# Redesigning a Two-Helix Minibinder for the Decapping Enzyme Subunit Dcp1

The target is mRNA-decapping enzyme subunit 1 from Mucorales, shown here as a sequence that may be one domain of it.

Target sequence: MDLVARKKLNLEVLKRHDPNISDILDQSAHAVVYKFDTEKTSWEKLGYEGVIFLTQGKNAPYFGLYVLNRLSIENFSLHLTDFEEINLTDEFIIYQTSEGVANALWLYEKKDRERILAKILK

Starting binder sequence: GLEEKIKLLIKLEKELKEFTKELGKNFQYNVSEQLKRAAKSKDSEEEKLDKLIDLVLKFYVIFINLMDMPEEQRKEILQ

Here is the predicted structure of the unmutated complex.
């Protein structure tokens, strides 16, 4: 399947899950979502793993991250307005929610980590 | 209509079955369990068909993106 046809399929499927999505700005083949557990002082998986997309929407909030979850029916969605800071530390893209809780995205593809973070910060 | 959604679902599930053989039993189990749970919902028949189609298409997208990776990497992810 060529790249144009693949993007079209990915976008059509994303629109079925979130009708606000209008374009795909970037993607990575496999991501894992974590939350920092302050009691255990360790990263704990939140139960979302799968292909991740950097998305553009028709209405505010215009930009987000969307994970098509292979582990359960529930997908993961994060709007870029939902966090205060985001950084790449070691292998994790770490962000803090407005409530101060640290979460992380782990992208299997090392080369995708800096590229996607750079687009998020624009 | 309802009939067209049923025909689409049958076609997509056939394609999904062939593709999931490439990814191993853990992936097949996750696909089967999510489809079972969506089919058992108390939604209307049309809403259940929409959810099933959405799920099959989700797995198809997941599949094509995993198949872009070398086989050893896919196995590591899907363990």
């Amino acid at each position: 399947m060529d790249l144009v046809a693949r993007k079209k399929l990915n976008l059509e499927v994303l629109k079925r899950h979130d009708p606000n999505i209008s374009d795909i700005l970037d993607q990575s083949a496999h991501a894992v979502v974590y939350k920092f557990d302050t009691e255990k002082t360790s990263w704990e998986k939140l139960g979302y793993e799968g292909v991740i997309f950097l998305t553009q929407g028709k209405n505010a909030p215009y930009f987000g991250l969307y994970v098509l979850n292979r582990l359960s029916i529930e997908n993961f969605s994060l709007h870029l307005t939902d966090f205060e800071e985001i950084n790449l530390t070691d292998e994790f893209i770490i962000y803090q929610t407005s409530e101060g809780v640290a979460n992380a995205l782990w992208l299997y593809e090392k080369k995708d980590r800096e590229r996607i973070l750079a687009k998020i910060l624009k | 209509g309802l009939e067209e959604k049923i025909k689409l679902l049958i076609k997509l599930e056939k394609e999904l079955k062939e593709f999931t053989k490439e990814l191993g039993k853990n992936f097949q189990y996750n696909v089967s369990e999510q489809l079972k749970r969506a089919a058992k919902s108390k939604d209307s028949e049309e809403e259940k068909l929409d959810k099933l189609i959405d799920l099959v298409l989700k797995f198809y997208v997941i599949f094509i993106n995993l198949m872009d990776m070398p086989e050893e990497q896919r196995k590591e992810i899907l363990q």

Every structure and every effect on binding described here was computed by a prediction model; none was measured in a laboratory.

## I64N

This mutant replaced Ile64, in the binder's second helix, with asparagine. It ranked level with the starting design, which remained the baseline. Ile64 had made a hydrogen bond through its backbone to target Arg6. Asn64 lost that bond but still lay against Arg6. Keeping a neighbor in Arg6 may be why a greasy side chain could give way to a polar one here at no predicted cost.

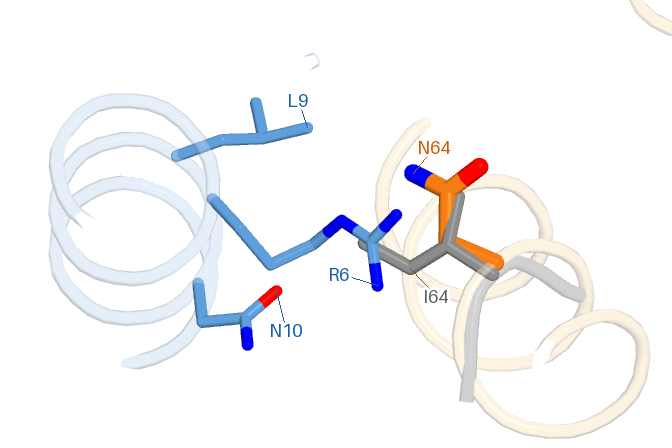
Close-up of I64N, with the old side chain in gray, the new one in orange and target residues Arg6, Leu9 and Asn10 in blue. Only one of the repeated predictions is pictured each time, with dashes for its possible hydrogen bonds; only those that persist from model to model count as bonds in the text.

## D50N, F59A, N65Q, I77W

Four mutations in helix 2 were combined, and predicted binding was far weaker; the baseline stood. Gln65 kept the hydrogen bond that Asn65 had made to target Gln27, and Asn50 stayed at the edge of Arg16, as Asp50 had. Ala59 lost Phe59's slight contact with Arg70. Trp77 gained a hydrogen bond to His30 but gave up Ile77's contact with Tyr108 and its backbone bond to Arg70. Tryptophan's bulk may have fitted poorly, though the four effects cannot be separated.

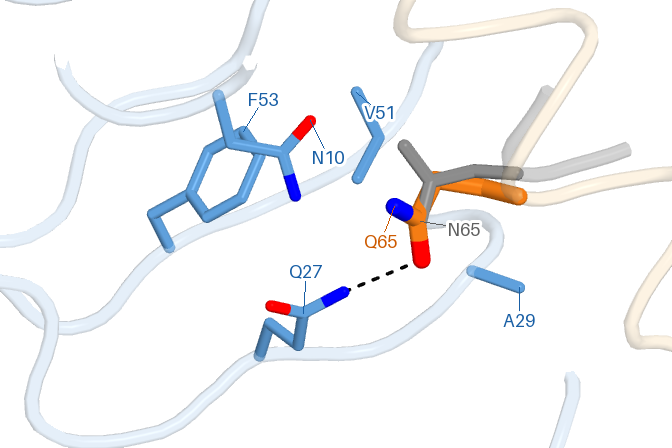
Close-up of N65Q with target residues Asn10, Gln27, Ala29, Val51 and Phe53.

## D54T, V61L, I64H

The predicted effect of this helix 2 triple mutant was negative, so the baseline did not change. Asp54 had formed a salt bridge with target Arg16; Thr54 replaced it with a hydrogen bond. Leu61 kept Val61's nonpolar neighbors and added Val51. His64 lost the backbone bond to Arg6 and only grazed Met1. Contacts from binder residues Leu57, Lys58 and Ile62 also thinned, perhaps because the larger side chains shifted the helix. No single mutation can be blamed.

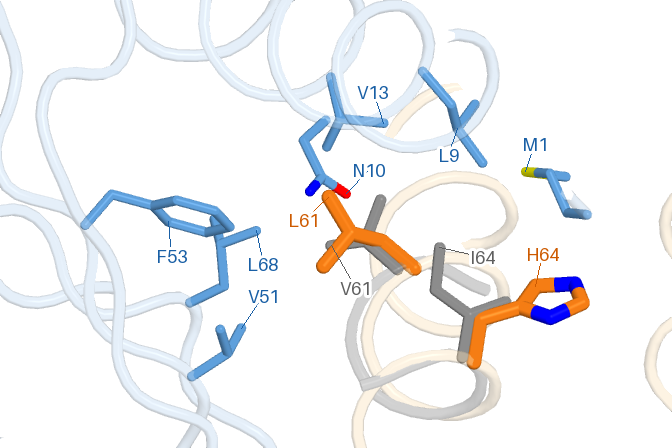
Close-up of V61L and I64H with target residues Met1, Leu9, Asn10, Val13, Val51, Phe53 and Leu68.

## Q34N, A38K, E76R

Two mutations in helix 1 and one in helix 2 left the predicted ranking essentially unchanged, and the baseline was kept. Gln34's side chain had hydrogen-bonded to the backbone of target Arg70 and Ile73; the shorter Asn34 did not. Arg76 lost Glu76's hydrogen bond to Tyr108, and Lys38 found no lasting partner. Elsewhere in helix 1, however, Asn30 gained a hydrogen bond to the backbone of Arg70, and Asn26 settled against the same residue. These gains may have offset the losses.

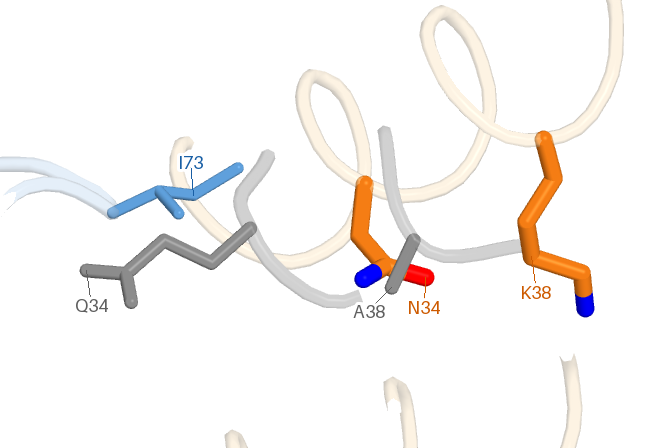
Close-up of Q34N and A38K with target residue Ile73, the old binder laid onto the new pose.

## L57D, E76D, I77G

This helix 2 mutant ranked far worse than the baseline, which stayed in place. Leu57 had rested against target Val13 and Arg16, Glu76 had hydrogen-bonded to Tyr108, and Ile77 had covered His30 and Tyr108. The mutant's predicted placement was too uncertain for its new contacts to be read. Aspartate at 57 and glycine at 77 both remove nonpolar surface, a plausible cause, but the mutations were not tested apart.

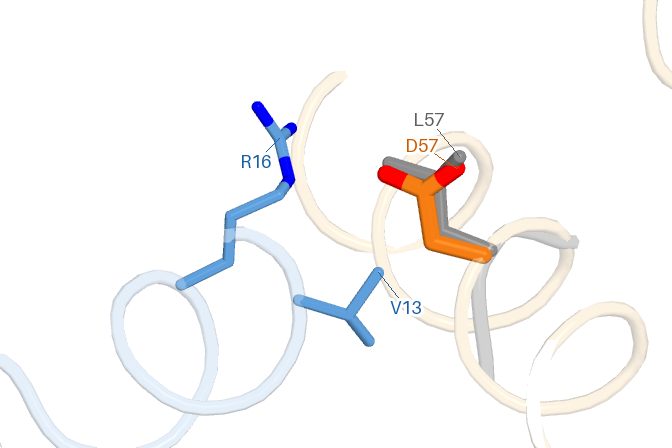
Close-up of L57D with target residues Val13 and Arg16, the mutant laid onto the earlier design's pose.

## D54A, Q73R, I77V

Three helix 2 mutations together made almost no predicted difference, and the baseline held. Ala54 lost the salt bridge to target Arg16 but kept the backbone hydrogen bond to His17. Arg73 stayed beside Tyr108, as Gln73 had, and added a salt bridge with Glu109. Val77 preserved all of Ile77's contacts, as might be expected of a slightly smaller side chain of the same kind. The new charge pair may have made up for the lost one.

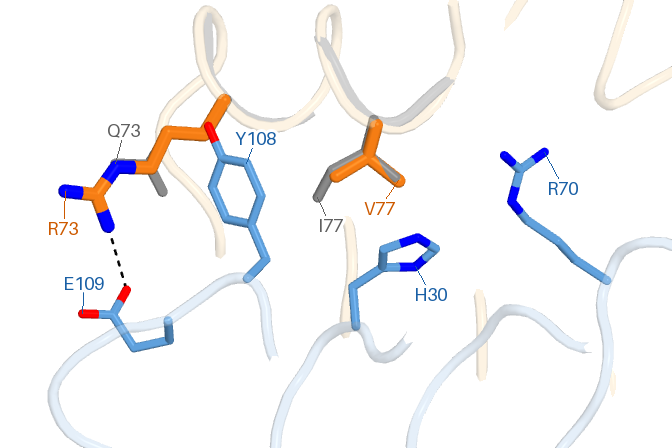
Close-up of I77V and Q73R with target residues His30, Arg70, Tyr108 and Glu109.

## D50S, D54G, I62V, N65D

This set of helix 2 mutations ranked lower, leaving the baseline as it was. Ser50 and Gly54 left target Arg16 without the acidic side chains that had been near it. Val62 touched Leu68 and Arg70 only lightly, where Ile62 had sat firmly against both. Asp65 exchanged the hydrogen bond to Gln27 for a salt bridge with Arg6. That new charge pair evidently did not compensate for the combined losses.

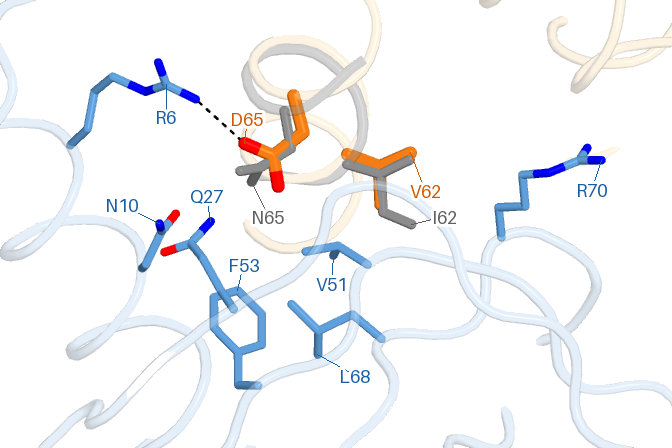
Close-up of N65D and I62V with target residues Arg6, Asn10, Gln27, Val51, Phe53, Leu68 and Arg70.

## Q34F

A single helix 1 mutation put phenylalanine at position 34. The mutant ranked better and became the new baseline. The gain did not come from an obvious new contact: Phe34 lost Gln34's hydrogen bonds to the backbone of target Arg70 and Ile73, and met Ile73 only at its edge. Meanwhile, binder residues Leu23 and Asn26 both reached Arg70, Asn26 with a hydrogen bond. A small shift of helix 1 might explain this, but the contacts do not prove it.

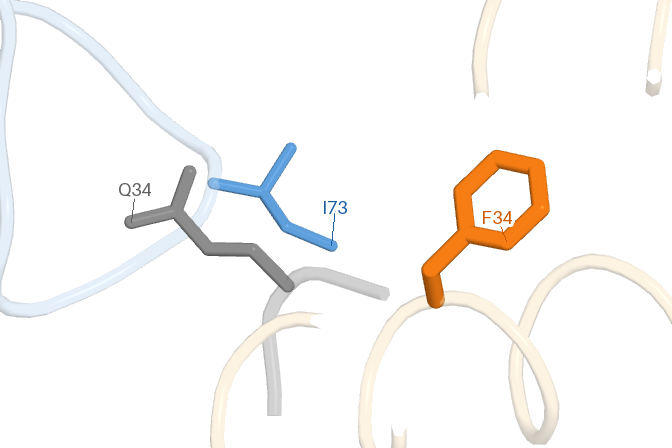
Close-up of Q34F with target residue Ile73, the old binder laid onto the new pose.

## E18K, D54T, P70K

Predicted binding was stronger for this triple mutant, which became the baseline. Lys18 in helix 1 and Lys70 in helix 2 touched nothing on the target, and neither had the residues they replaced. Thr54 exchanged Asp54's salt bridge with target Arg16 for a hydrogen bond and also touched His17. Binder Asp50 now formed its own salt bridge with Arg16, so that charge was still answered. Which mutation brought the improvement is unknown.

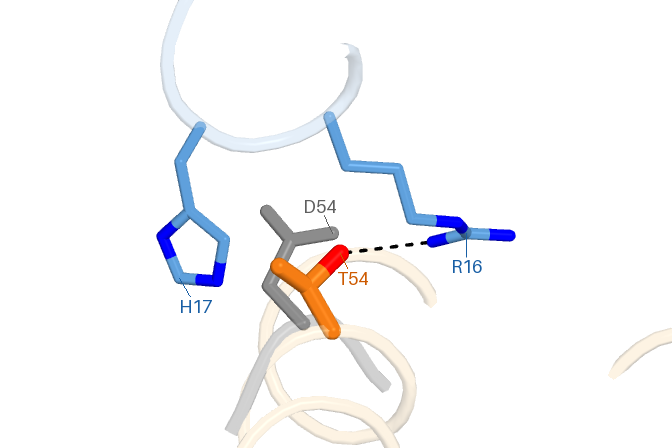
Close-up of D54T with target residues Arg16 and His17.

## Q73E

This lone helix 2 mutation had a neutral predicted effect, and the baseline was retained. Glu73 lay against target Tyr108 just as Gln73 had, but its negative charge came close to Glu109. Such a pairing should be mildly unfavorable, yet no penalty showed in the ranking.

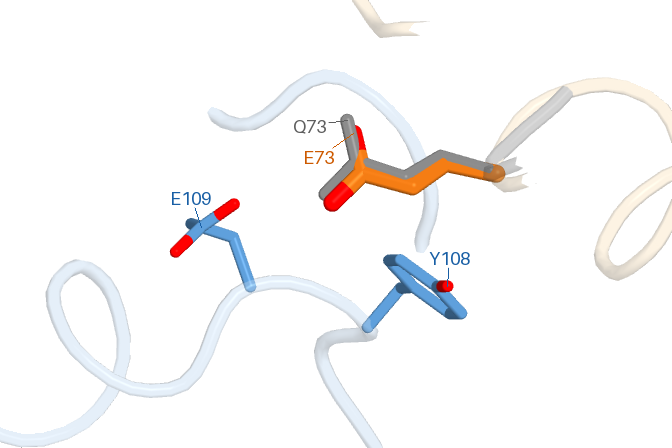
Close-up of Q73E with target residues Tyr108 and Glu109.

## E33A, L57Y, L66F, I77L

One helix 1 mutation and three in helix 2 gave a mutant that ranked far lower; the baseline was unaffected. Tyr57 kept Leu57's contacts with target Val13 and Arg16, and Ala33 stayed at the margin of Ile73, like Glu33. Phe66 lost Leu66's faint touch on Ala29. Leu77 still covered His30 and Tyr108 but lost the backbone hydrogen bond to Arg70. These modest changes do not fully explain so large a drop.

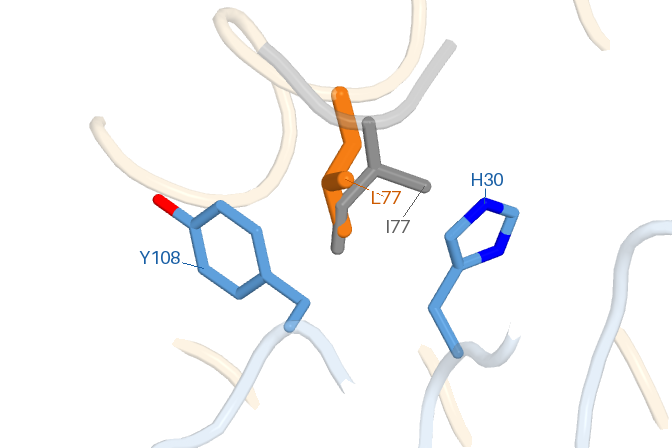
Close-up of I77L with target residues His30 and Tyr108.

## D50A, F59V, I64T, E76I

The predicted effect of these four helix 2 mutations was strongly negative, and the baseline stayed. Ala50 could not form Asp50's salt bridge with target Arg16. Val59 lost Phe59's contact with Arg70, Thr64 lost the backbone bond to Arg6, and Ile76 lost Glu76's hydrogen bond to Tyr108. Removing two acidic side chains from a site with several basic residues is a likely contributor, though not an isolated one.

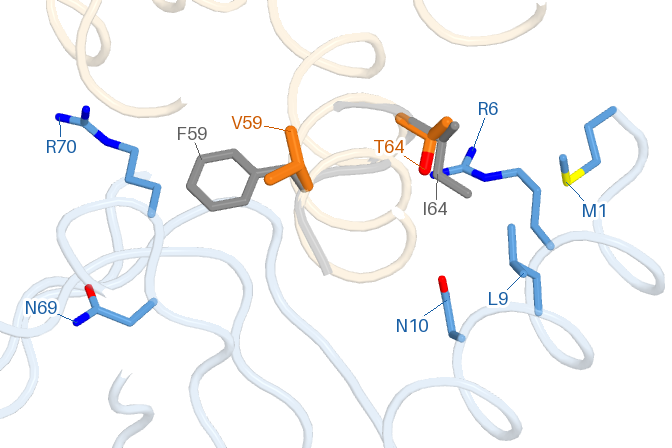
Close-up of I64T and F59V with target residues Met1, Arg6, Leu9, Asn10, Asn69 and Arg70.

## E33M

Methionine at position 33 in helix 1 left predicted binding as it was, and the baseline too. Met33, like Glu33, sat at the fringe of target Ile73. With so little contact on either side of the change, indifference to charge is unsurprising.

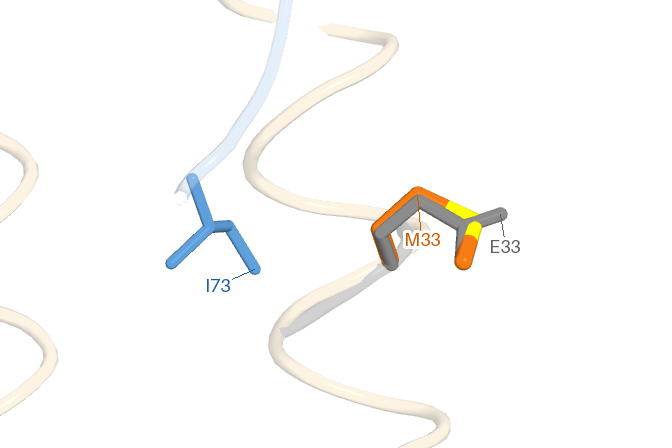
Close-up of E33M with target residue Ile73.

## F34V, I53W, L57E

This mutant, with one mutation in helix 1 and two in helix 2, ranked worse and did not displace the baseline. On paper it gained: Val34 sat more squarely on target Ile73 than Phe34 had, and Glu57 added a salt bridge with Arg16 while keeping Leu57's contacts. Trp53 stayed at the edge of Arg16, as Ile53 had. However, Thr54 drew back from Arg16, and Ile77 lost its backbone bond to Arg70. The added charge pair did not outweigh the rest.

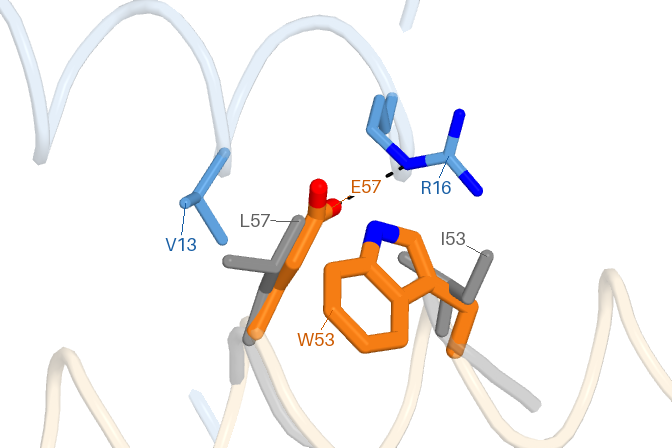
Close-up of L57E and I53W with target residues Val13 and Arg16.

## G1N, K25E, E46K, E72R

Four mutations, spread from the first residue through both helices, produced a mutant that ranked higher and became the baseline. Asn1, Glu25 and Lys46 made no target contact. Arg72, in helix 2, formed a salt bridge with target Glu109, where Glu72 had touched nothing; opposite charges suit each other here. In helix 1, Glu15 gained a hydrogen bond to Tyr108, and Phe19 settled on His30 and Tyr108. Arg72 is the clearest candidate for the gain, but the four were not separated.

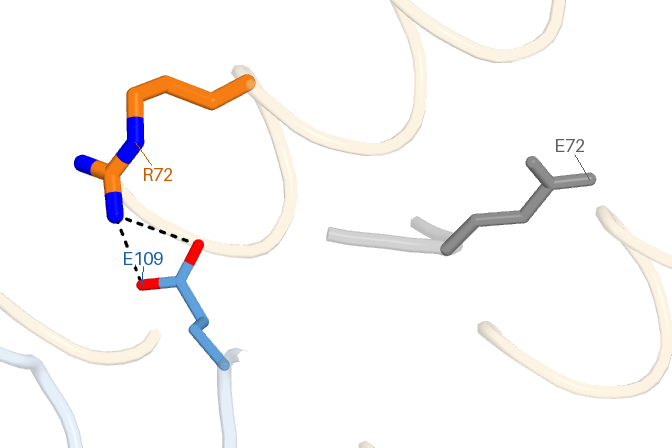
Close-up of E72R with target residue Glu109, the old binder laid onto the new pose.

## E15F, K58I, I62R

Predicted binding was far weaker with this mutant, and the baseline remained. Glu15 had hydrogen-bonded to target Tyr108. Lys58 had bonded to Asn75 and to the backbone of Asn69, Ser72 and Ile73, while Ile62 had covered Leu68 and Arg70. The new pose was too uncertain to interpret. Isoleucine cannot replace lysine's hydrogen bonds, and Arg62 would bring positive charge near Arg70; either could have contributed.

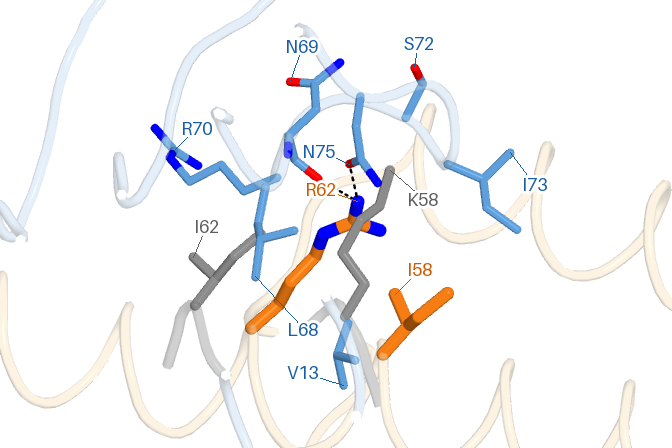
Close-up of I62R and K58I with target residues Val13, Leu68, Asn69, Arg70, Ser72, Ile73 and Asn75.

## E33Q

Glutamine at helix 1 position 33 scarcely altered the predicted ranking, and the baseline was kept. Gln33 brushed target Ile73 as lightly as Glu33 had. Losing the charge seems to matter little at this margin.

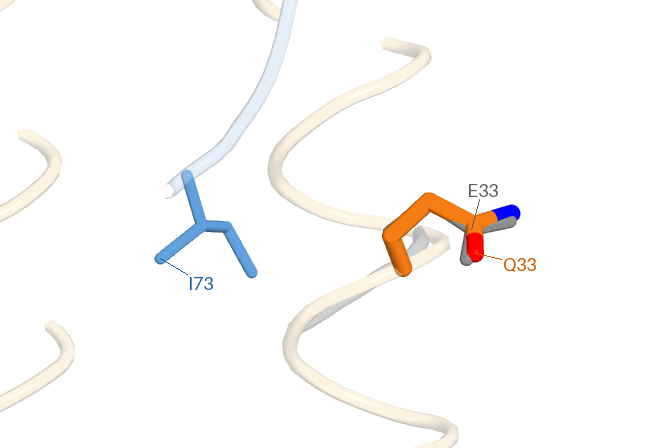
Close-up of E33Q with target residue Ile73.

## V61S, I62F, R72K, E76L

This helix 2 mutant ranked far lower than the baseline, which did not change. Ser61 exchanged Val61's contacts with target Val13 and Leu68 for a hydrogen bond to Asn10. Phe62 spread over more of the target than Ile62, reaching Gly50 and Val51. Lys72 lost the salt bridge with Glu109, and Leu76 lost Glu76's with Lys111. The missing charge pairs may have outweighed Phe62's wider contact.

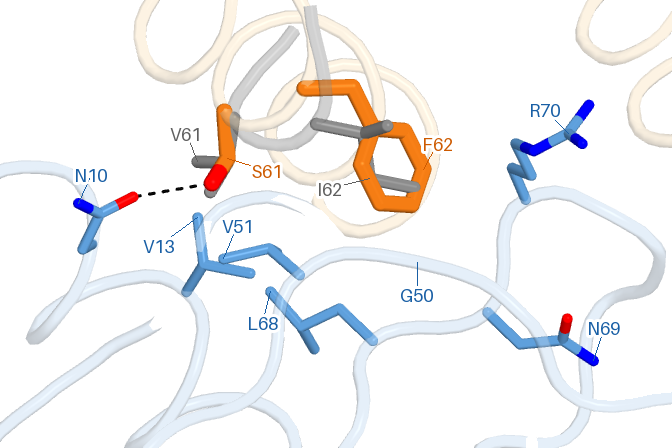
Close-up of I62F and V61S with target residues Asn10, Val13, Gly50, Val51, Leu68, Asn69 and Arg70.

## K18E, N30D, R72E

Two mutations in helix 1 and one in helix 2 had a severe negative predicted effect, so the baseline stood. Asp30 lost Asn30's side-chain hydrogen bonds to the backbone of target Arg70 and Ile73. Glu72 lost the salt bridge with Glu109, whose negative charge it shares. Glu15 and Phe19 also lost their contacts with Tyr108. Glu18, like Lys18, touched nothing. The shares of the three mutations remain unknown.

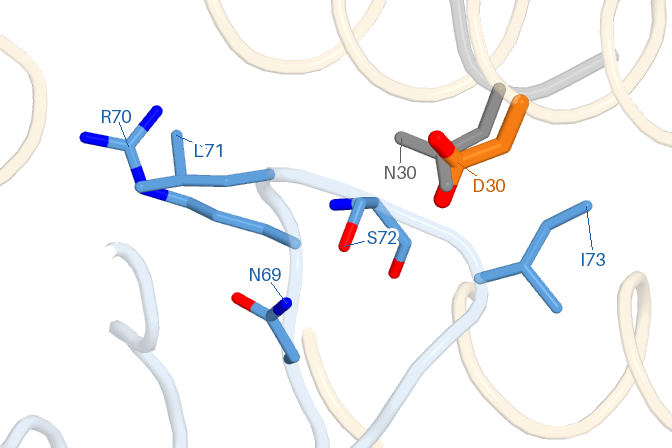
Close-up of N30D with target residues Asn69, Arg70, Leu71, Ser72 and Ile73.

## The Overall Best Design

The best design was the G1N, K25E, E46K, E72R mutant, which also carried Q34F, E18K, D54T and P70K. It ranked far better than the starting design.

Final binder sequence: NLEEKIKLLIKLEKELKKFTKELGENFQYNVSEFLKRAAKSKDSEKEKLDKLITLVLKFYVIFINLMDMKERQRKEILQ

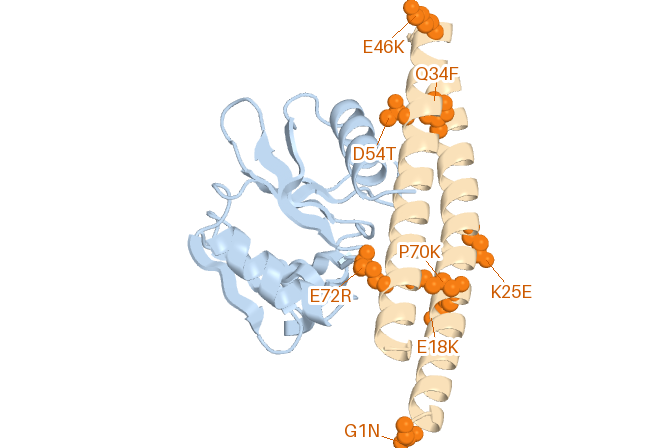
The whole final complex, target in pale blue and binder in pale orange, with the side chains that differ from the start as orange spheres.

## What This Target Wants from a Binder

The predictions favor a nonpolar strip along helix 2. Leu57, Val61, Ile62 and Ile77 face target residues that include Val13, Leu68 and Tyr108. Every mutant changed at 57, 61 or 62 ranked worse, though always with other mutations present. At 77, valine was tolerated in a neutral combination, while tryptophan, glycine and leucine appeared only in much weaker ones.

Around that strip, polar and charged side chains answer the target's own. Lys58 serves the loop from Asn69 to Asn75, Asn30 the backbone of Arg70 and Ile73, Asp50 Arg16, and Arg72 Glu109. Replacing any of these four in the final or preceding baseline accompanied a large predicted loss, but never in isolation. Threonine at 54 worked in the better background, though it also occurred in a weaker mutant.

Phenylalanine at 34 has the cleanest support, having been tested alone, even though its contacts do not explain the benefit. Position 33 tolerated methionine and glutamine, and 73 tolerated glutamate, so they offer little leverage. The main things to avoid are polar or oversized replacements in the nonpolar strip and the loss of a charge partner for Arg16 or Glu109.